# Refining a minibinder against bacterial uracil phosphoribosyltransferase

The target is a bacterial uracil phosphoribosyltransferase.

Target sequence: MTQLQVVDHPLIADAIRQLRDERTPNADFLRLAGEITRYLAYEAFRTVPVVQTTVDTPVMKNAPAVRVEREYLIVPILRAGLGMSPAVQAVLPRHRVCLMGLRRNEETLQPDLYLDGLPERLDGVSVVICDPMLATGGSLIAAIELLKSRGAADITALVLIASQPGVDVVSAAHPDVRIAAAALDPILNDVGYITPGLGDAGDRLFGPPAR

Starting binder sequence: GISPAFGGFKSPDEFLEEVMQVLREFLQLNPNSYVEVKLPVFDDDDGDEPFTFEFEMEFNADDDDDREEAIEEFLDEFKEEFNEFWDEFERRRQ

Backbone model:
Amino acid sequence: MTQLQVVDHPLIADAIRQLRDERTPNADFLRLAGEITRYLAYEAFRTVPVVQTTVDTPVMKNAPAVRVEREYLIVPILRAGLGMSPAVQAVLPRHRVCLMGLRRNEETLQPDLYLDGLPERLDGVSVVICDPMLATGGSLIAAIELLKSRGAADITALVLIASQPGVDVVSAAHPDVRIAAAALDPILNDVGYITPGLGDAGDRLFGPPAR
Amino acid sequence: GISPAFGGFKSPDEFLEEVMQVLREFLQLNPNSYVEVKLPVFDDDDGDEPFTFEFEMEFNADDDDDREEAIEEFLDEFKEEFNEFWDEFERRRQ
Repeated sequence: MTQLQVVDHPLIADAIRQLRDERTPNADFLRLAGEITRYLAYEAFRTVPVVQTTVDTPVMKNAPAVRVEREYLIVPILRAGLGMSPAVQAVLPRHRVCLMGLRRNEETLQPDLYLDGLPERLDGVSVVICDPMLATGGSLIAAIELLKSRGAADITALVLIASQPGVDVVSAAHPDVRIAAAALDPILNDVGYITPGLGDAGDRLFGPPAR
Repeated sequence: GISPAFGGFKSPDEFLEEVMQVLREFLQLNPNSYVEVKLPVFDDDDGDEPFTFEFEMEFNADDDDDREEAIEEFLDEFKEEFNEFWDEFERRRQ
């Protein structure tokens, strides 16, 4: 199992080009982000465990079938992760959604947890993190560490654009976590933005915060 | 002095406004969801034990026609509970 899976497909690449284009309005950005996320989730969960079962069809009783029984906790990292969550919900047949709010502290430059929507215990719970941008890796590492502190062991992160430096940092710190990305960009700029990137994903999805 | 930890927010009003905006966006996209928020608030003057805001509520807006009204009712409840929490937190500090 690879640590990083870049889902390399020409339709995803075309959608990524549109996300990168600064002229793409919020409604199109949200729609495209959702479309890419559906493809990511579909590929990332190719190996989801199944249970053997049966079903009665109109012409056959006890026909062999499989069922996905695993329930996933979908954890969008606020704000930008909200643009991905509905697509993951549509792909995973059994799920719950819990929010996690992280905001960069301008004094320490570390992520602060401002909203904790997680259950107290996550032992045996499979988790899917939604975060459109894996830049420095700090936010994702903070999210993973919180989840692990509550007992989570099976963690997958879905990302629209990852930076190579961010992937390296996360993979070194948490080699057991899978990352599925729609694009991998080579560098971060002087202020830590993914380059070429797409700007601020939250603003591109929803516009600036009200006021 | 007063230095509660709000994850980098300047005030409880700024925190409340940001979280209500995020919840509004979430509920628009997730018409059947379970919302659970926990926010520990630390008073540096009084030691290590946080005073924790907890909110949980099920949201169901099966009809698209009523979704906006249902969201506003949900947000009003969230705001009311946070304001009650904050008033109690301030009372503990004097």

Every structure here is computed, and every verdict on binding comes from a prediction of the interface rather than a measurement.

## 1. E25->I

With E25->I, in its first helix, the binder is predicted to bind more tightly than the starting design. The glutamate rested against target F206 alone, while isoleucine keeps that contact and adds target L82. Both partners are hydrophobic, so a branched hydrocarbon probably suits them better than a carboxylate, which is costly to shield from water. This mutant becomes the baseline.

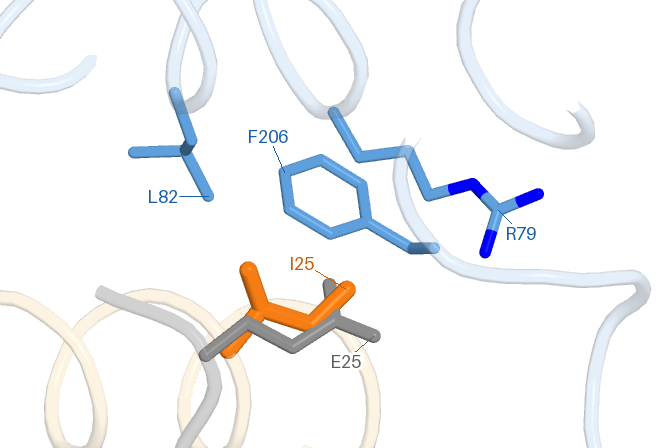
E25->I beside target R79, L82 and F206, with the old side chain in gray, the new one in orange and target residues in blue. These views use one predicted model apiece and draw its polar contacts as dashes; the description keeps to bonds found in a majority of the models.

## 2. V22->E

Tighter binding is predicted for V22->E, about a turn earlier in the same helix. Valine packed against target L78. Glutamate lies against L78, R79 and Y114 and forms a hydrogen bond to Y114, while binder E18 gains a salt bridge to target R103. The likely advantage is a longer side chain with an acidic tip, suited to a tyrosine hydroxyl and a nearby arginine. The change joins the baseline.

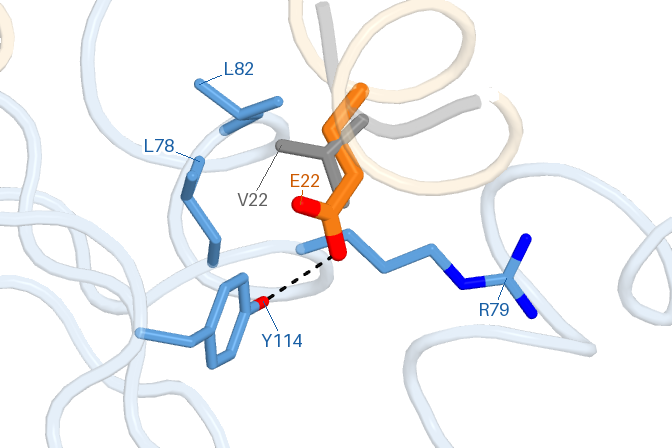
V22->E with target L78, R79, L82 and Y114.

## 3. F9->L

The F9->L mutant is predicted to bind more weakly than the baseline. From a binder loop, phenylalanine packed against target R103 and Y114, whereas leucine only grazes R103. Minor packing gains appear at binder K38 and L39, but K38 also comes near the like-charged target R150. The broad aromatic ring seems to cover this site better, and F9 stays.

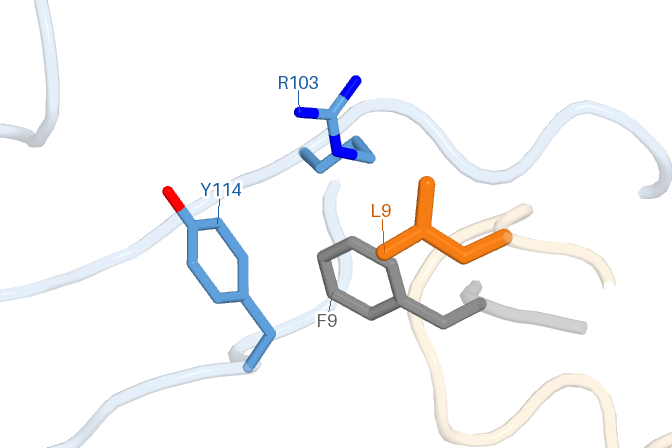
F9->L with target R103 and Y114.

## 4. I25->D

I25->D is predicted to bind much more weakly and is discarded. Isoleucine sat against target L82 and F206, but with aspartate the binder cannot be placed reliably, so there are no new contacts to inspect. Aspartate plausibly holds its charge too close to this hydrophobic patch, lacks the reach of even the original glutamate, and supports a helix poorly.

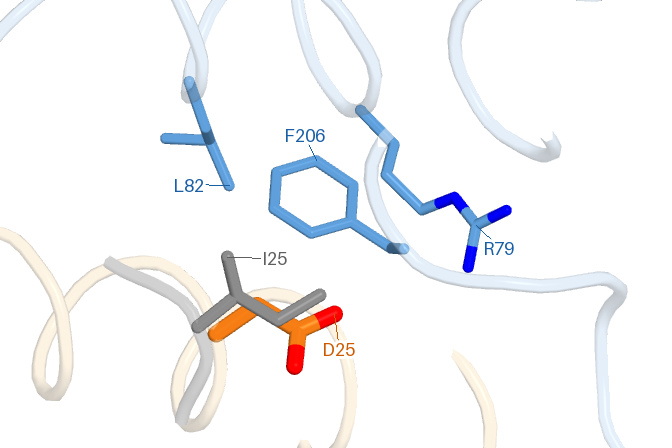
I25->D with target R79, L82 and F206.

## 5. I25->G/E36->R

Together, I25->G/E36->R bring a large drop in predicted binding, and neither is kept. Glycine gives up the packing on target L82 and F206, while binder E22 loses its packing on target Y114 and binder L29 loses target L82.

In the binder's first strand, E36 only brushed target D116 and G117. Arginine packs on G117, forms a backbone hydrogen bond with it, bonds to the L118 backbone and makes a salt bridge with E120, though it also approaches target R150. The lost helix packing may outweigh these additions, but the pair does not reveal each change's share.

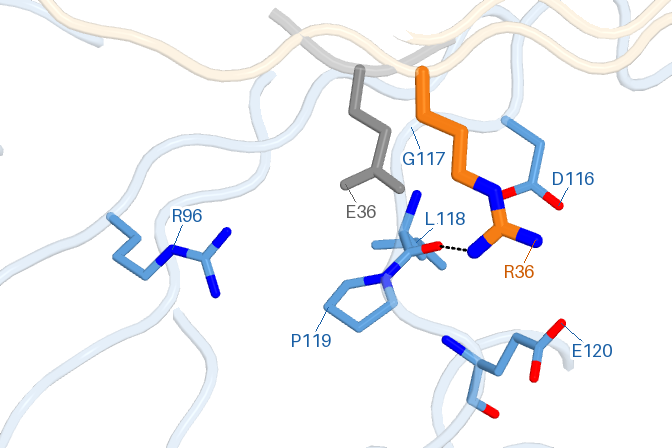
E36->R, one of this mutant's changes, with target R96, D116, G117, L118, P119 and E120.

## 6. E22->R

Reversing a charge with E22->R gives a design predicted to bind far more weakly. Arginine still lies against target L78 and R79, but the packing and hydrogen bond with Y114 disappear, as does the salt bridge from binder E18 to target R103. Its positive charge next to R79 probably adds repulsion. The baseline keeps E22.

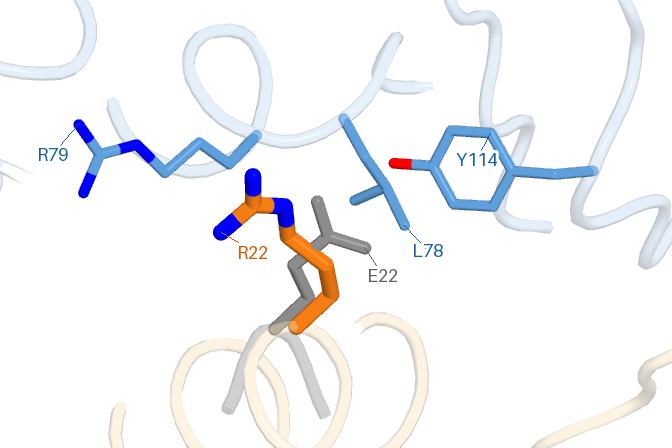
E22->R with target L78, R79 and Y114.

## 7. E36->G

Predicted binding weakens with E36->G, so the change is dropped. Glutamate made only glancing contact with target D116 and G117, and glycine is similarly marginal against these and L115. The contacts do not explain the loss. One possibility is that flexible glycine loosens a strand whose backbone bonds to the target.

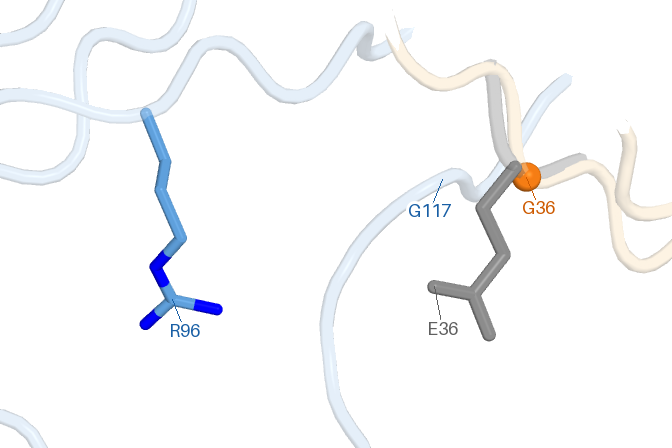
E36->G with target R96 and G117.

## 8. I25->Y

The I25->Y mutant is also predicted to bind more weakly than the baseline. Tyrosine meets target L82 and F206 just as isoleucine did, but its neighbors shift: binder E22 no longer packs on target Y114, nor binder L29 on target L82. Binder E17 and E18 instead touch target A210 and P209, respectively. The bulky ring may push the helix out of its preferred position, and I25 is retained.

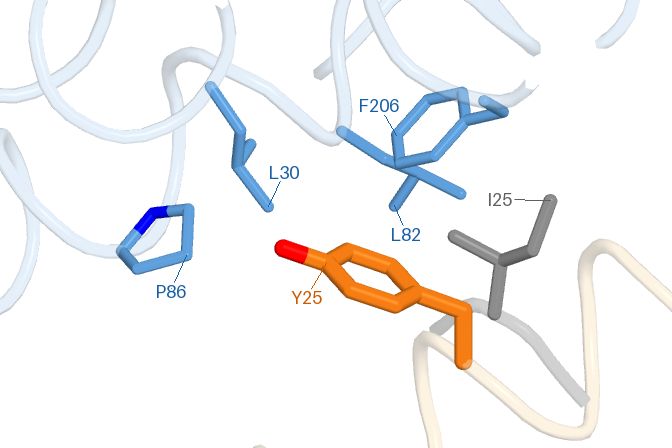
I25->Y with target L30, L82, P86 and F206.

## 9. E22->L

Much weaker binding is predicted for E22->L, which is set aside. Leucine packs against the same target residues as glutamate, L78, R79 and Y114, yet cannot form the hydrogen bond to Y114. The salt bridge between binder E18 and target R103 also goes. Alongside the valine and arginine results, this suggests that the site rewards glutamate's acidic group and that packing alone is not enough.

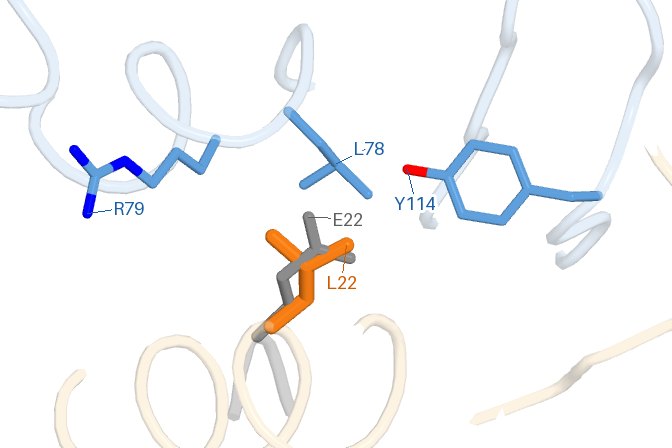
E22->L with target L78, R79 and Y114.

## 10. E36->D/F42->Y

The double mutant E36->D/F42->Y is predicted to bind more tightly, and both changes enter the baseline. Aspartate skims target D116 and G117 as glutamate did, and loop position 42 has no consistent target contact with either ring. Elsewhere, binder L39 gains packing on target L115, while binder E18 loses its salt bridge to target R103 and binder F26 loses target V97.

These contacts offer no clear explanation, and neither change can be credited alone. The result does suggest that the E18 salt bridge is dispensable.

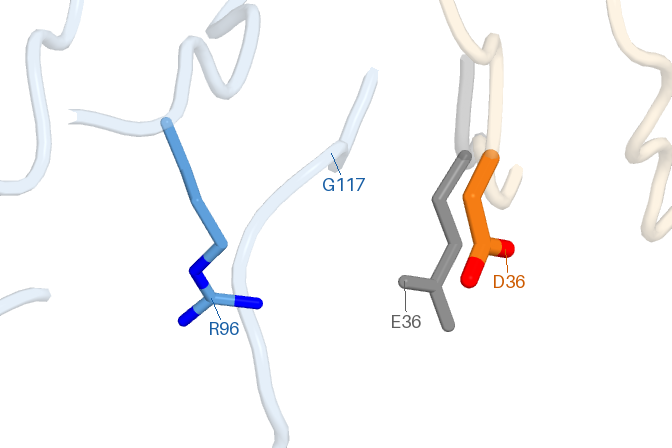
E36->D, one of this mutant's changes, with target R96 and G117.

## 11. Q21->L/E22->W

With Q21->L/E22->W, the design is predicted to bind far more weakly than the new baseline and is not carried forward. Q21 barely reached target A210, while E22 packed on target L78, R79 and Y114 and hydrogen-bonded to Y114. The mutant has no dependable bound arrangement. Replacing the acid with a large ring is the likelier cause, given the other results at position 22, but leucine may contribute.

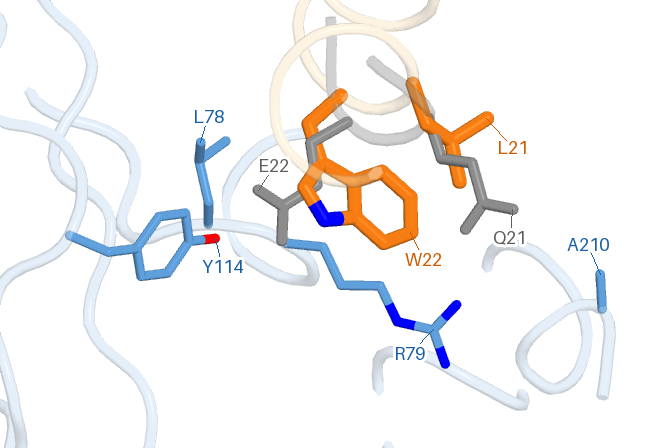
Q21->L/E22->W with target L78, R79, Y114 and A210.

## 12. M57->L/R93->N

M57->L/R93->N is predicted to bind more weakly, leaving the baseline as it is. Position 57, in the binder's second strand, and position 93, in its second helix, make no stable target contact before or after. Binder L39 trades target L115 for Y114. An indirect effect on the fold is possible, but the contacts leave the cause open.

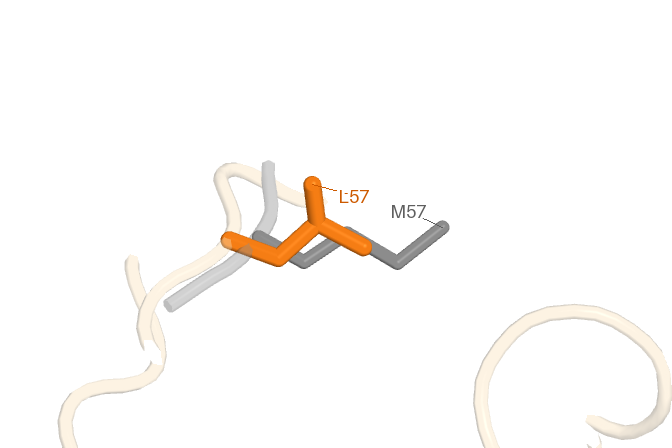
M57->L, with no target residue near enough to be drawn.

## 13. Q21->M/V37->N

The prediction for Q21->M/V37->N is weaker binding, and the pair is rejected. Methionine loses glutamine's faint contact with target A210. In the first strand, asparagine keeps valine's packing on target L115 and adds a hydrogen bond to the D116 backbone. Binder F26 regains target V97, and binder L39 moves from target L115 to Y114. A polar amide may be a poorer partner for L115 despite the extra bond, although neither change is tested alone.

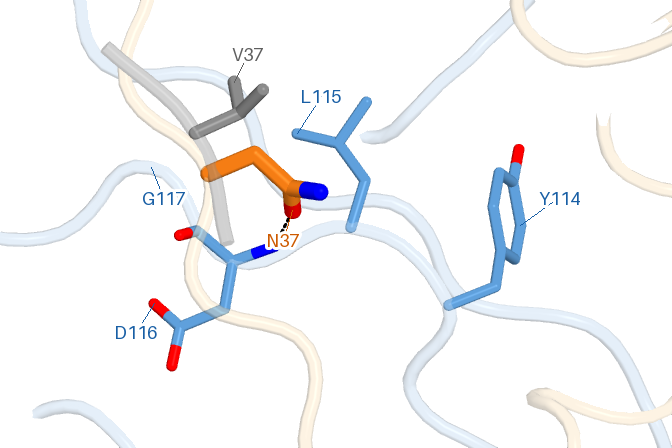
V37->N, one of this mutant's changes, with target Y114, L115, D116 and G117.

## 14. V37->I

V37->I is predicted to bind about as tightly as the baseline. Both side chains pack on target L115, and both are hydrophobic, beta-branched and well suited to a strand. The extra carbon appears to be tolerated without adding anything, so valine stays.

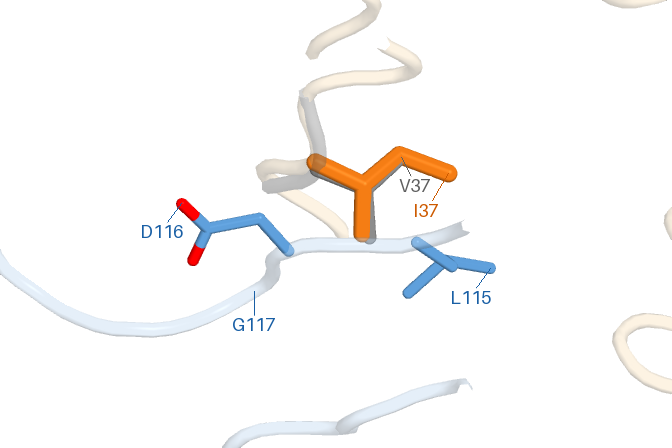
V37->I with target L115, D116 and G117.

## 15. F6->L/L29->F

Predicted binding is essentially unchanged by F6->L/L29->F, and the pair is not adopted. Loop position 6 has no lasting target contact in either form. In the first helix, L29 packed on target L82 and F206, whereas phenylalanine rests on target P86, and binder F26 picks up target V97. One set of hydrophobic contacts may simply substitute for another.

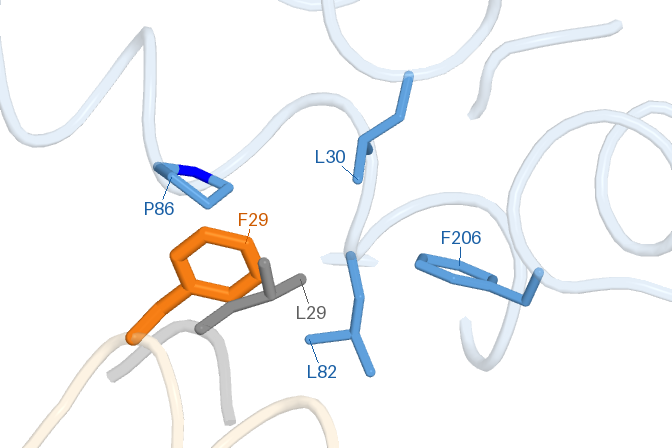
L29->F, one of this mutant's changes, with target L30, L82, P86 and F206.

## 16. D44->A

D44->A makes no appreciable difference to predicted binding. Neither aspartate nor alanine at this binder loop position stays in contact with the target, which probably explains why removing the charge matters so little. The baseline keeps D44.

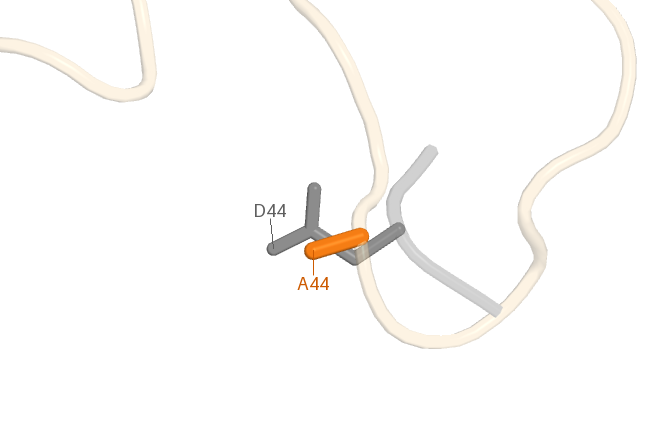
D44->A, with no target residue near enough to be drawn.

## The resulting design

The best design is mutant 10, which carries V22->E/E25->I/E36->D/F42->Y. It is predicted to bind far more tightly than the starting binder, with a confidently modelled interface.

Final binder sequence: GISPAFGGFKSPDEFLEEVMQELRIFLQLNPNSYVDVKLPVYDDDDGDEPFTFEFEMEFNADDDDDREEAIEEFLDEFKEEFNEFWDEFERRRQ

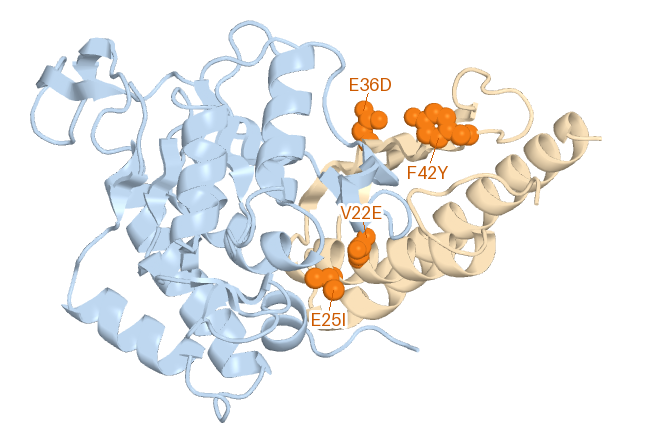
The whole final complex, with the target in pale blue, the binder in pale orange and side chains that differ from the start as orange spheres.

## What this target wants from a binder

The predictions favor a helix that lays hydrophobic side chains over target L82, L99 and F206, using binder I25, F26 and L29, with binder N30 hydrogen-bonding to target Q89 just beyond. Position 25 does best with isoleucine, a compact hydrocarbon. Acids and bulky tyrosine fare worse there, as does a mutant containing glycine.

Position 22 calls for different chemistry. Glutamate is favored, sitting beside target R79 and hydrogen-bonding to Y114, while a positive or purely hydrophobic side chain is best avoided. Binder F9, F15, V19 and P40 also pack on Y114, and position 9 prefers its aromatic ring to leucine.

In the binder's first strand, the models favor valine or isoleucine at position 37, joining L39 against target L115. Binder K38 forms a backbone hydrogen bond with target D116 and a salt bridge with E120. Glycine at position 36 is disfavored, while D36 and Y42 are supported only as a pair. Added polar contacts do not guarantee tighter predicted binding, and the clearest gains come from matching each side chain to the chemistry of its target neighbors.